A protein surface that mixes hydrophobic side chains with charged ones poses two problems at once: a binder must cover the nonpolar groups without stranding the charges away from water or a partner. The target here, a CopG family ribbon-helix-helix protein from Burkholderia, presented such a surface.

Target sequence: MSRPAIGNEMRPARKQPKVRLNLDMSVEVKEQIEALRDRTHADSMSEVIRRALALYDFMLTQQEAGATTIVRTGDGAESRLPLF

Starting minibinder sequence: MSRAERLLAKFDEAMRAMEEAGVDEAAQQQLIDLYAVYVVLQIFLENNNNSSSSDDDSSERNRQLAAMLEQFAPWLDRLMDIIIEALERRRRG

The binder's second helix lay across the target's helices, with its first helix alongside, while its third reached the target's strands and C-terminal tail. All structures and binding outcomes were computed, and none came from measurement.

## Variant 1: D12E

In the D12E variant, binding was predicted to be about as strong as in the starting design. Asp12, in the binder's first helix, had formed a salt bridge with target Arg39. Glutamate, one methylene longer, only grazed target Ala35 and Arg39, and binder Phe11 and Ile32 lost some packing as Ala4 and Glu46 gained some. This salt bridge therefore seemed dispensable. The starting sequence remained the working design.

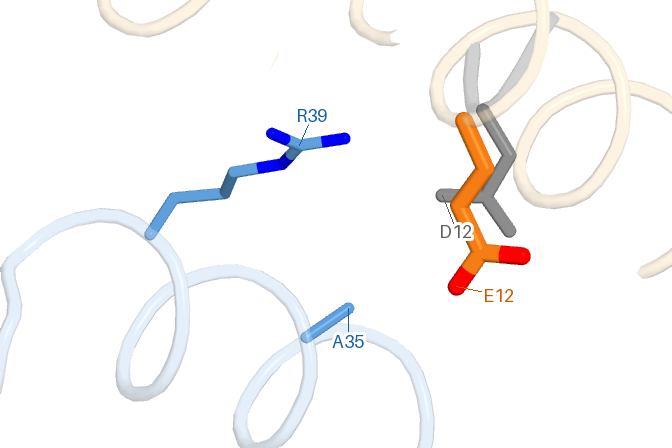
D12E beside target Ala35 and Arg39, with the old side chain in gray, the new one in orange and target residues in blue. Dashes in these pictures mark polar contacts in a single prediction; the text goes by what most predictions agree on, which may be fewer bonds.

## Variant 2: D33I

The complex bearing D33I was predicted to be far looser than that of the working design. Asp33, in the binder's second helix, had paired with target Arg51, and with isoleucine there the binder could not be placed reliably. A hydrocarbon side chain cannot balance arginine's charge, so loss of the pair was a plausible cause. Aspartate was retained.

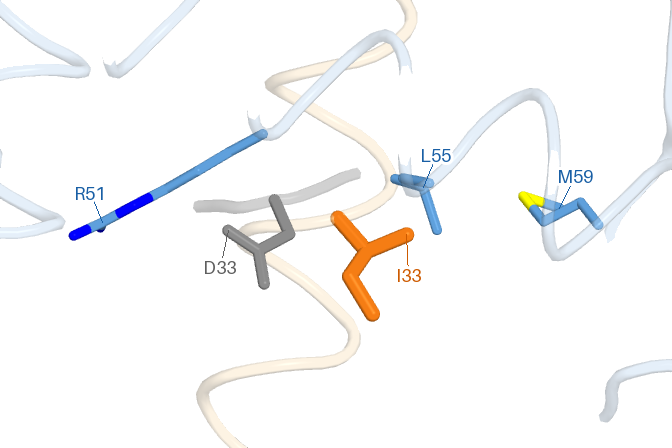
D33I with target Arg51, Leu55 and Met59.

## Variant 3: A17L/I32D/W75Y

Versus the working design, A17L/I32D/W75Y was predicted to bind far worse, and it was set aside. Binder Ala17 had made no steady contact, but Ile32 had rested against target Arg39 and Thr40. Trp75, in the binder's third helix, had covered target Val71, Arg80, Leu81 and Pro82, with hydrogen bonds to Ser79 and the Arg80 backbone. The variant gave no dependable binding geometry, and the loss could not be assigned to any one mutation.

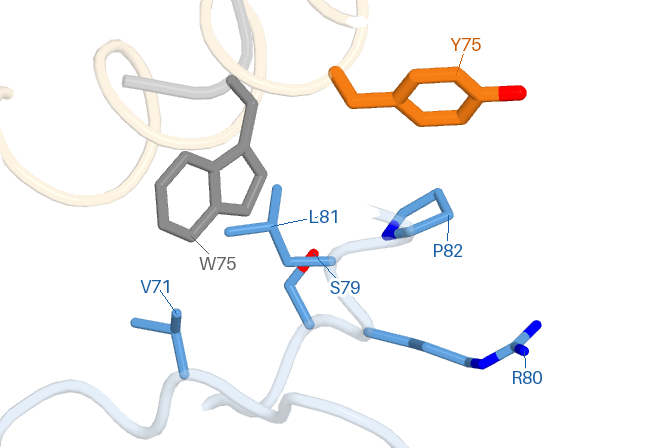
W75Y with target Val71, Ser79, Arg80, Leu81 and Pro82.

## Variant 4: W75F

In the W75F variant, the modelled association was weaker than in the working design. Phenylalanine kept an aromatic ring beside the target's tail, but it is smaller than tryptophan and has no hydrogen-bond donor. Either difference might have mattered, although the binder's placement was too uncertain to show new contacts. Tryptophan stayed.

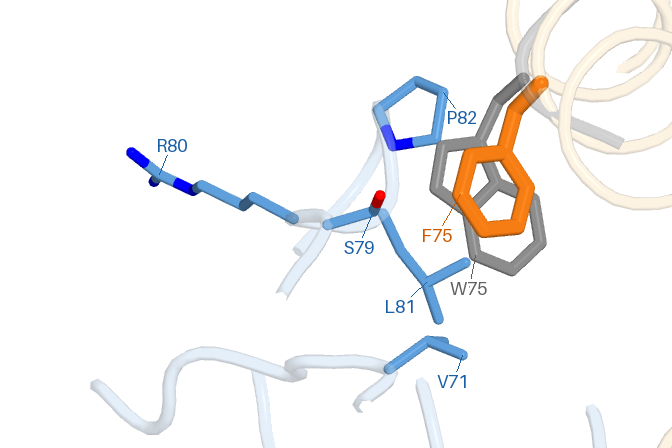
W75F near target Val71 and the stretch from Ser79 to Pro82.

## Variant 5: L8R

With L8R, the computed complex was far tighter than with the working design. Leu8, in the binder's first helix, had leaned on target Gln32. Arginine preserved that contact and added a salt bridge to target Glu28. The unfavorable approach of binder Glu5 to that same glutamate also disappeared, suggesting that a positive charge suited this acidic spot.

Farther away, binder Leu34, Val40 and Ile43 gained contacts with target Met59, Leu53 and Met25, respectively, while binder Ser2 lost its hydrogen bond to target Glu28 and binder Phe11 drew away from target Leu36. The L8R variant became the working design.

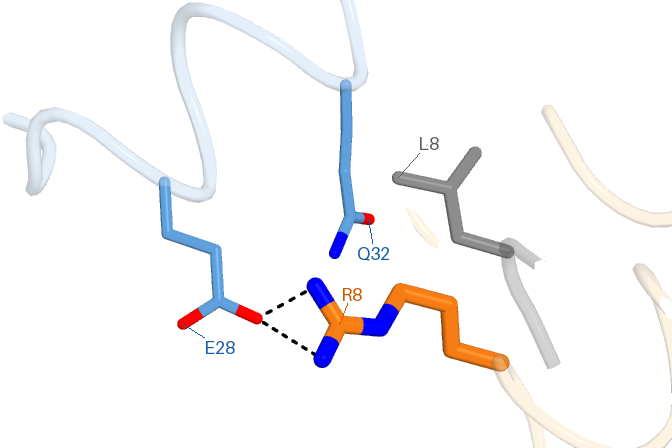
L8R with target Glu28 and Gln32.

## Variant 6: V39L/M68H/R90V

Compared with the working design, V39L/M68H/R90V was expected to bind better. In the binder's second helix, Val39 had touched target Leu36, whereas leucine met Gln32. In the third helix, histidine kept the packing of Met68 against target Tyr56, added a hydrogen bond to it and reached target Leu60. Binder Arg90 had only brushed target Asp75, but valine settled against Thr73.

Histidine's polar ring is a reasonable partner for tyrosine, which offers both a flat face and a hydroxyl. No variant separated the three mutations, however, so the gain belonged to the set. All three joined L8R in the working design.

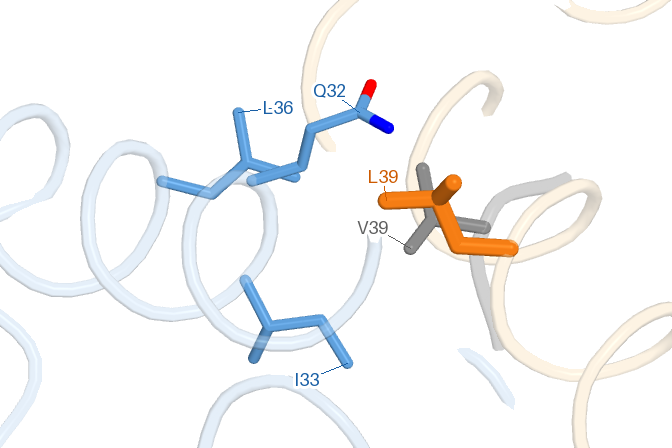
V39L with target Gln32, Ile33 and Leu36.

## Variant 7: A86L

In the A86L variant, predicted binding was about as strong as in the working design. Ala86, in the binder's third helix, had scarcely reached target Thr73. Leucine lay against both Thr73 and Val71 of the target, but binder Ile83 lost its own contact with Val71. The larger side chain may simply have traded one contact for another, and it was not kept.

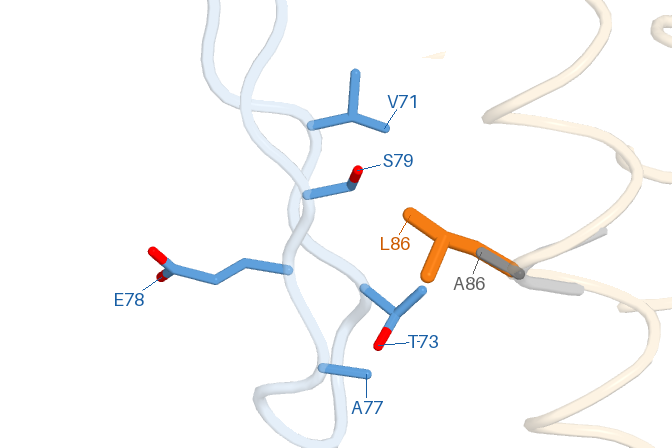
A86L with target Val71, Thr73, Ala77, Glu78 and Ser79.

## Variant 8: F11Y

The modelled complex bearing F11Y was likely no different in strength from that of the working design. Both rings, projecting from the binder's first helix, rested on target Leu36, and the added hydroxyl found no hydrogen-bond partner on the target. A new contact between binder Ile43 and target Ile33 brought no evident benefit. Phenylalanine remained.

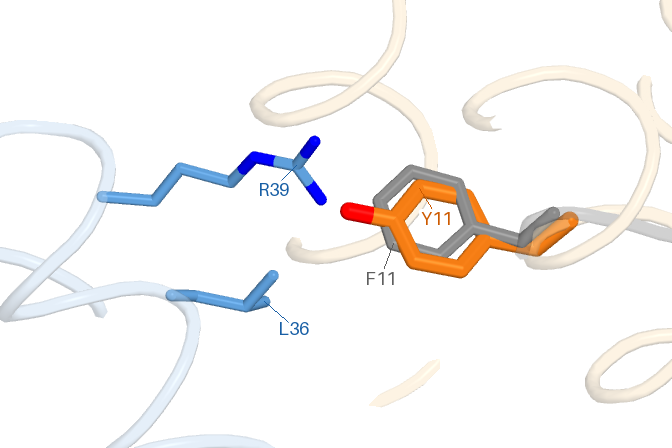
F11Y with target Leu36 and Arg39.

## Variant 9: Q71R

Versus the working design, Q71R was predicted to bind about equally well. Gln71, in the binder's third helix, had lain against the target's terminal Phe84. Arginine did the same and added a hydrogen bond to that residue's backbone. Such a bond at a chain end may barely repay the cost of displacing water and ordering a long side chain. The mutation was not adopted.

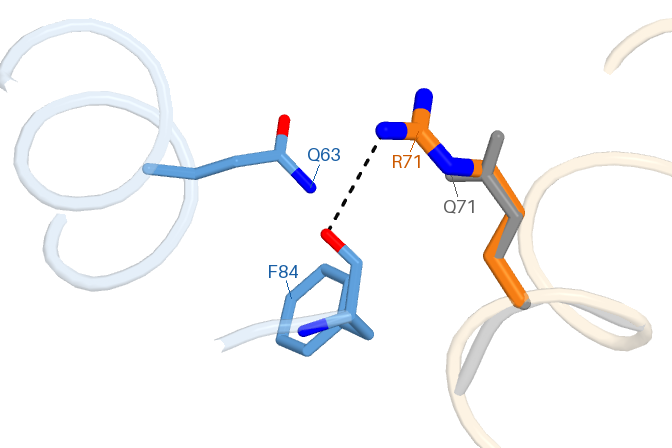
Q71R with target Gln63 and Phe84.

## Variant 10: Q29E/F44E/A86I

In the Q29E/F44E/A86I variant, computed binding was weaker than in the working design. In the binder's second helix, Gln29 had packed against target Thr40, and Phe44 against target Leu23 and Leu53. The glutamates that replaced them only skimmed Thr40 and Leu23. Binder Ile86 gained a hold on target Thr73, while binder Ile83 and Val90 lost their strand contacts.

Exchanging an aromatic ring for a charge beside two leucines was the most obvious chemical mismatch, though its effect was not isolated. The set was dropped.

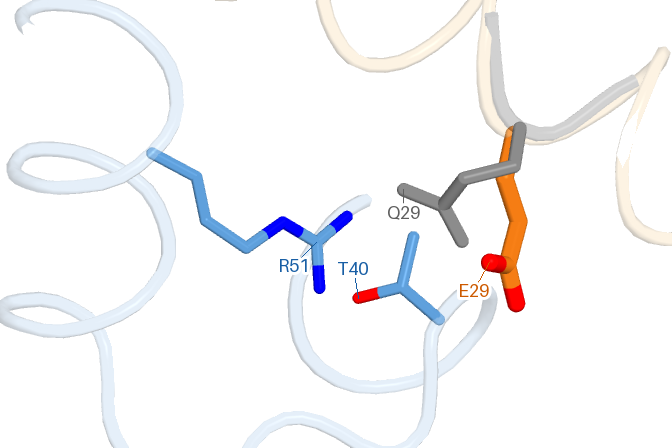
Q29E with target Thr40 and Arg51.

## Variant 11: I32A

The complex bearing I32A was predicted to be about as tight as that of the working design. Ile32, in the binder's second helix, had contacted target Leu36, Arg39 and Thr40, all of which alanine barely reached. Binder Ile83 and Val90 also lost their packing. The contacts did not explain why this cost so little, but bulk at position 32 appeared unnecessary. The working design was unchanged.

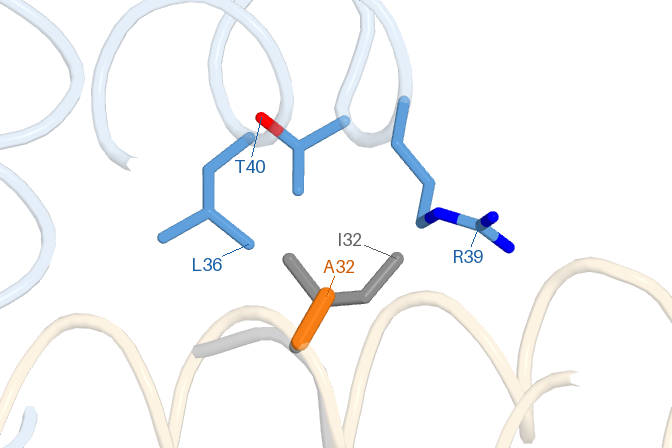
I32A with target Leu36, Arg39 and Thr40.

## Variant 12: N47F

Relative to the working design, N47F was expected to bind about equally well. Asn47, late in the binder's second helix, had touched target Leu23 and Asp24 and hydrogen-bonded to the Asp24 backbone. Phenylalanine retained only the Leu23 contact. Elsewhere, binder Ile43 gained target Ile33, while binder Ile83 and Val90 lost their strand contacts. Nonpolar packing may have offset the missing hydrogen bond. Asparagine was kept.

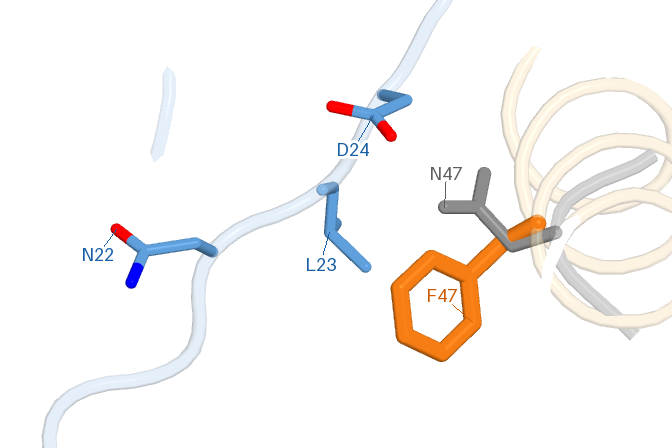
N47F with target Asn22, Leu23 and Asp24.

## Variant 13: R8Y/I43V/F72Q

In the R8Y/I43V/F72Q variant, predicted binding was far weaker than in the working design. Binder Tyr8 still met target Gln32, but the salt bridge to Glu28 was gone, and binder Glu5 again sat close to that like charge. Shortening binder Ile43 to valine preserved contact with target Leu23 and Met25 but gave up Val29. Binder Phe72 had spanned target Tyr56, Met59 and Phe84, whereas glutamine reached only Phe84.

Each binder helix thus lost an interaction, and a restored salt bridge from binder Asp12 to target Arg39 evidently did not compensate. The individual costs were unresolved, and none of the mutations was carried forward.

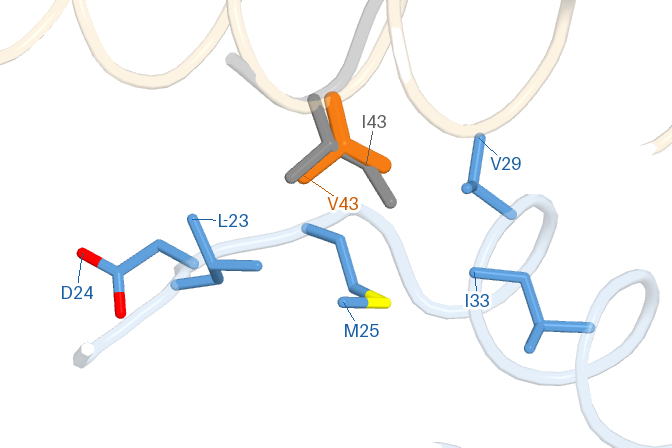
I43V with target Leu23, Asp24, Met25, Val29 and Ile33.

## Variant 14: R78K

With R78K, the modelled complex was about as tight as with the working design. Arginine and lysine at this third-helix position both lay against target Leu81. The contact probably relied on the aliphatic stem that the two share. Arginine stayed.

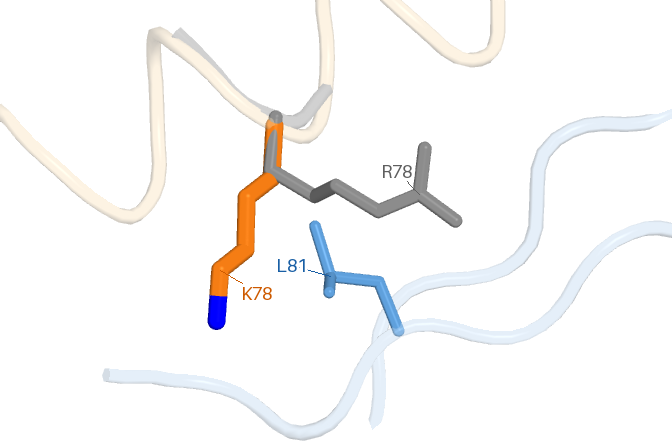
R78K with target Leu81.

## Variant 15: W75Y

Versus the working design, W75Y alone was predicted to bind about equally well. By this stage binder Trp75 sat among target Met59, Thr69, Leu81, Leu83 and Phe84, with a hydrogen bond to the Pro82 backbone. Tyrosine kept those neighbors, packed against Pro82 and hydrogen-bonded to Thr69 instead.

Together with W75F, this suggested a preference for an aromatic ring bearing a polar group. The surroundings had shifted since variants 3 and 4, however, so the inference was tentative, and tyrosine could still have contributed to the loss in variant 3. Tryptophan was retained.

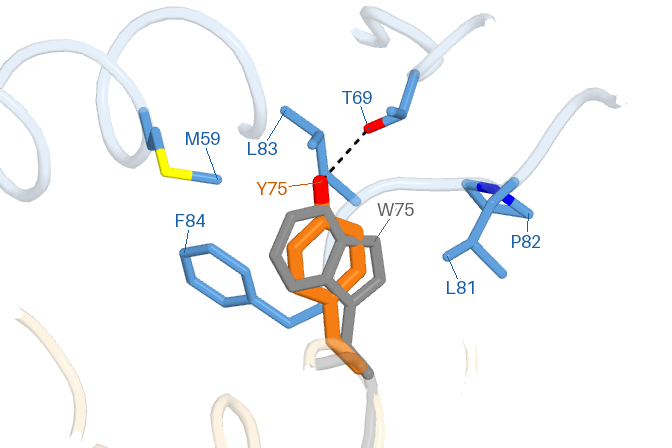
W75Y with target Met59, Thr69 and the stretch from Leu81 to Phe84.

## Variant 16: L34E/L39F/V40A

In the L34E/L39F/V40A variant, the computed association was far weaker than in the working design. All three positions lay in the binder's second helix, where Leu34 had contacted target Leu55 and Met59, Leu39 target Gln32, and Val40 target Ile49 and Leu53. No trustworthy arrangement emerged for the variant. A charge against nonpolar residues, crowding by a ring and a cavity left by alanine were all possible causes. The set was discarded.

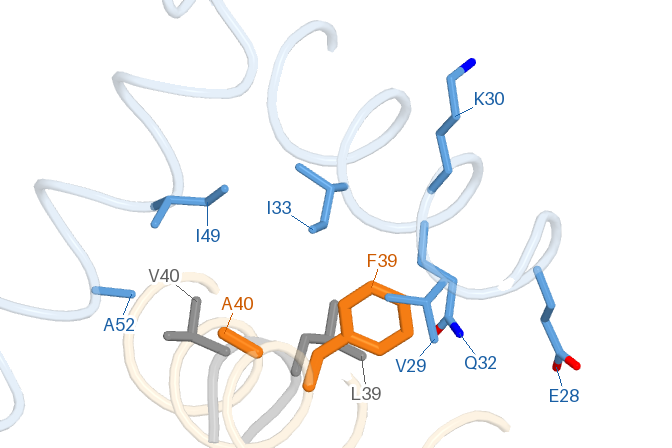
V40A and L39F, laid onto the working design's pose, with target residues including Val29, Gln32, Ile33, Ile49 and Ala52.

## Variant 17: F11N/L41F/I82A

The complex bearing F11N/L41F/I82A was predicted to be far looser than that of the working design. Binder Asn11 hardly touched target Leu36, which phenylalanine had covered, while binder Phe41 kept leucine's contact with target Tyr56. In the third helix, Ile82 had bridged target Val71 and Leu81. Alanine merely grazed target Ser79, and binder Arg78 also lost its contact with Leu81. Reduced hydrophobic burial was a likely explanation, although strain from the larger Phe41 could not be excluded. These mutations were not kept.

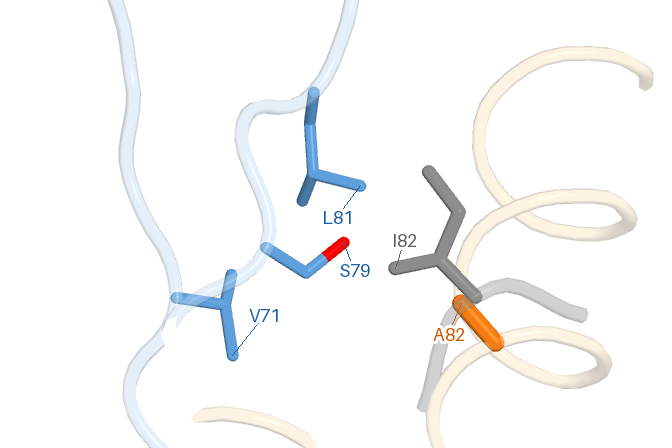
I82A with target Val71, Ser79 and Leu81.

## What the predictions favored

The best design overall carried L8R/V39L/M68H/R90V. Its interface was modelled with confidence, and it was predicted to bind far better than the starting design.

Final sequence: MSRAERLRAKFDEAMRAMEEAGVDEAAQQQLIDLYAVYLVLQIFLENNNNSSSSDDDSSERNRQLAAHLEQFAPWLDRLMDIIIEALERVRRG

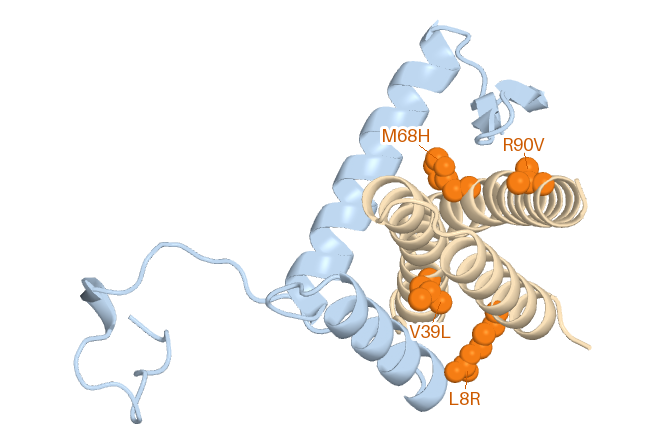
The whole final complex, with the target in pale blue, the binder in pale orange and the side chains that differ from the start as orange spheres.

The predictions favored a hydrophobic center flanked by matched charges. The clearest single-mutation evidence supported arginine at binder position 8, opposite target Glu28, and aspartate at 33, opposite target Arg51. Binder Leu34, Val37, Val40, Leu41, Ile43 and Phe44 covered the target's nonpolar helical face and adjoining loop, Phe11 met target Leu36, and Phe72 and Ile82 extended the packing to the tail and strands. Support for these nonpolar residues came only from contacts and combined mutations. Binder position 75 accepted tryptophan or, in the improved design, tyrosine, while Leu39, His68 and Val90 were favored as a group.

Extra packing at binder position 86 and an extra hydrogen bond at 71 brought no predicted gain, and positions 12, 32, 47 and 78 each tolerated a single replacement. The predictions argued against isoleucine at 33, phenylalanine at 75, and combinations that shrank the binder's hydrophobic contact residues or made them polar or charged.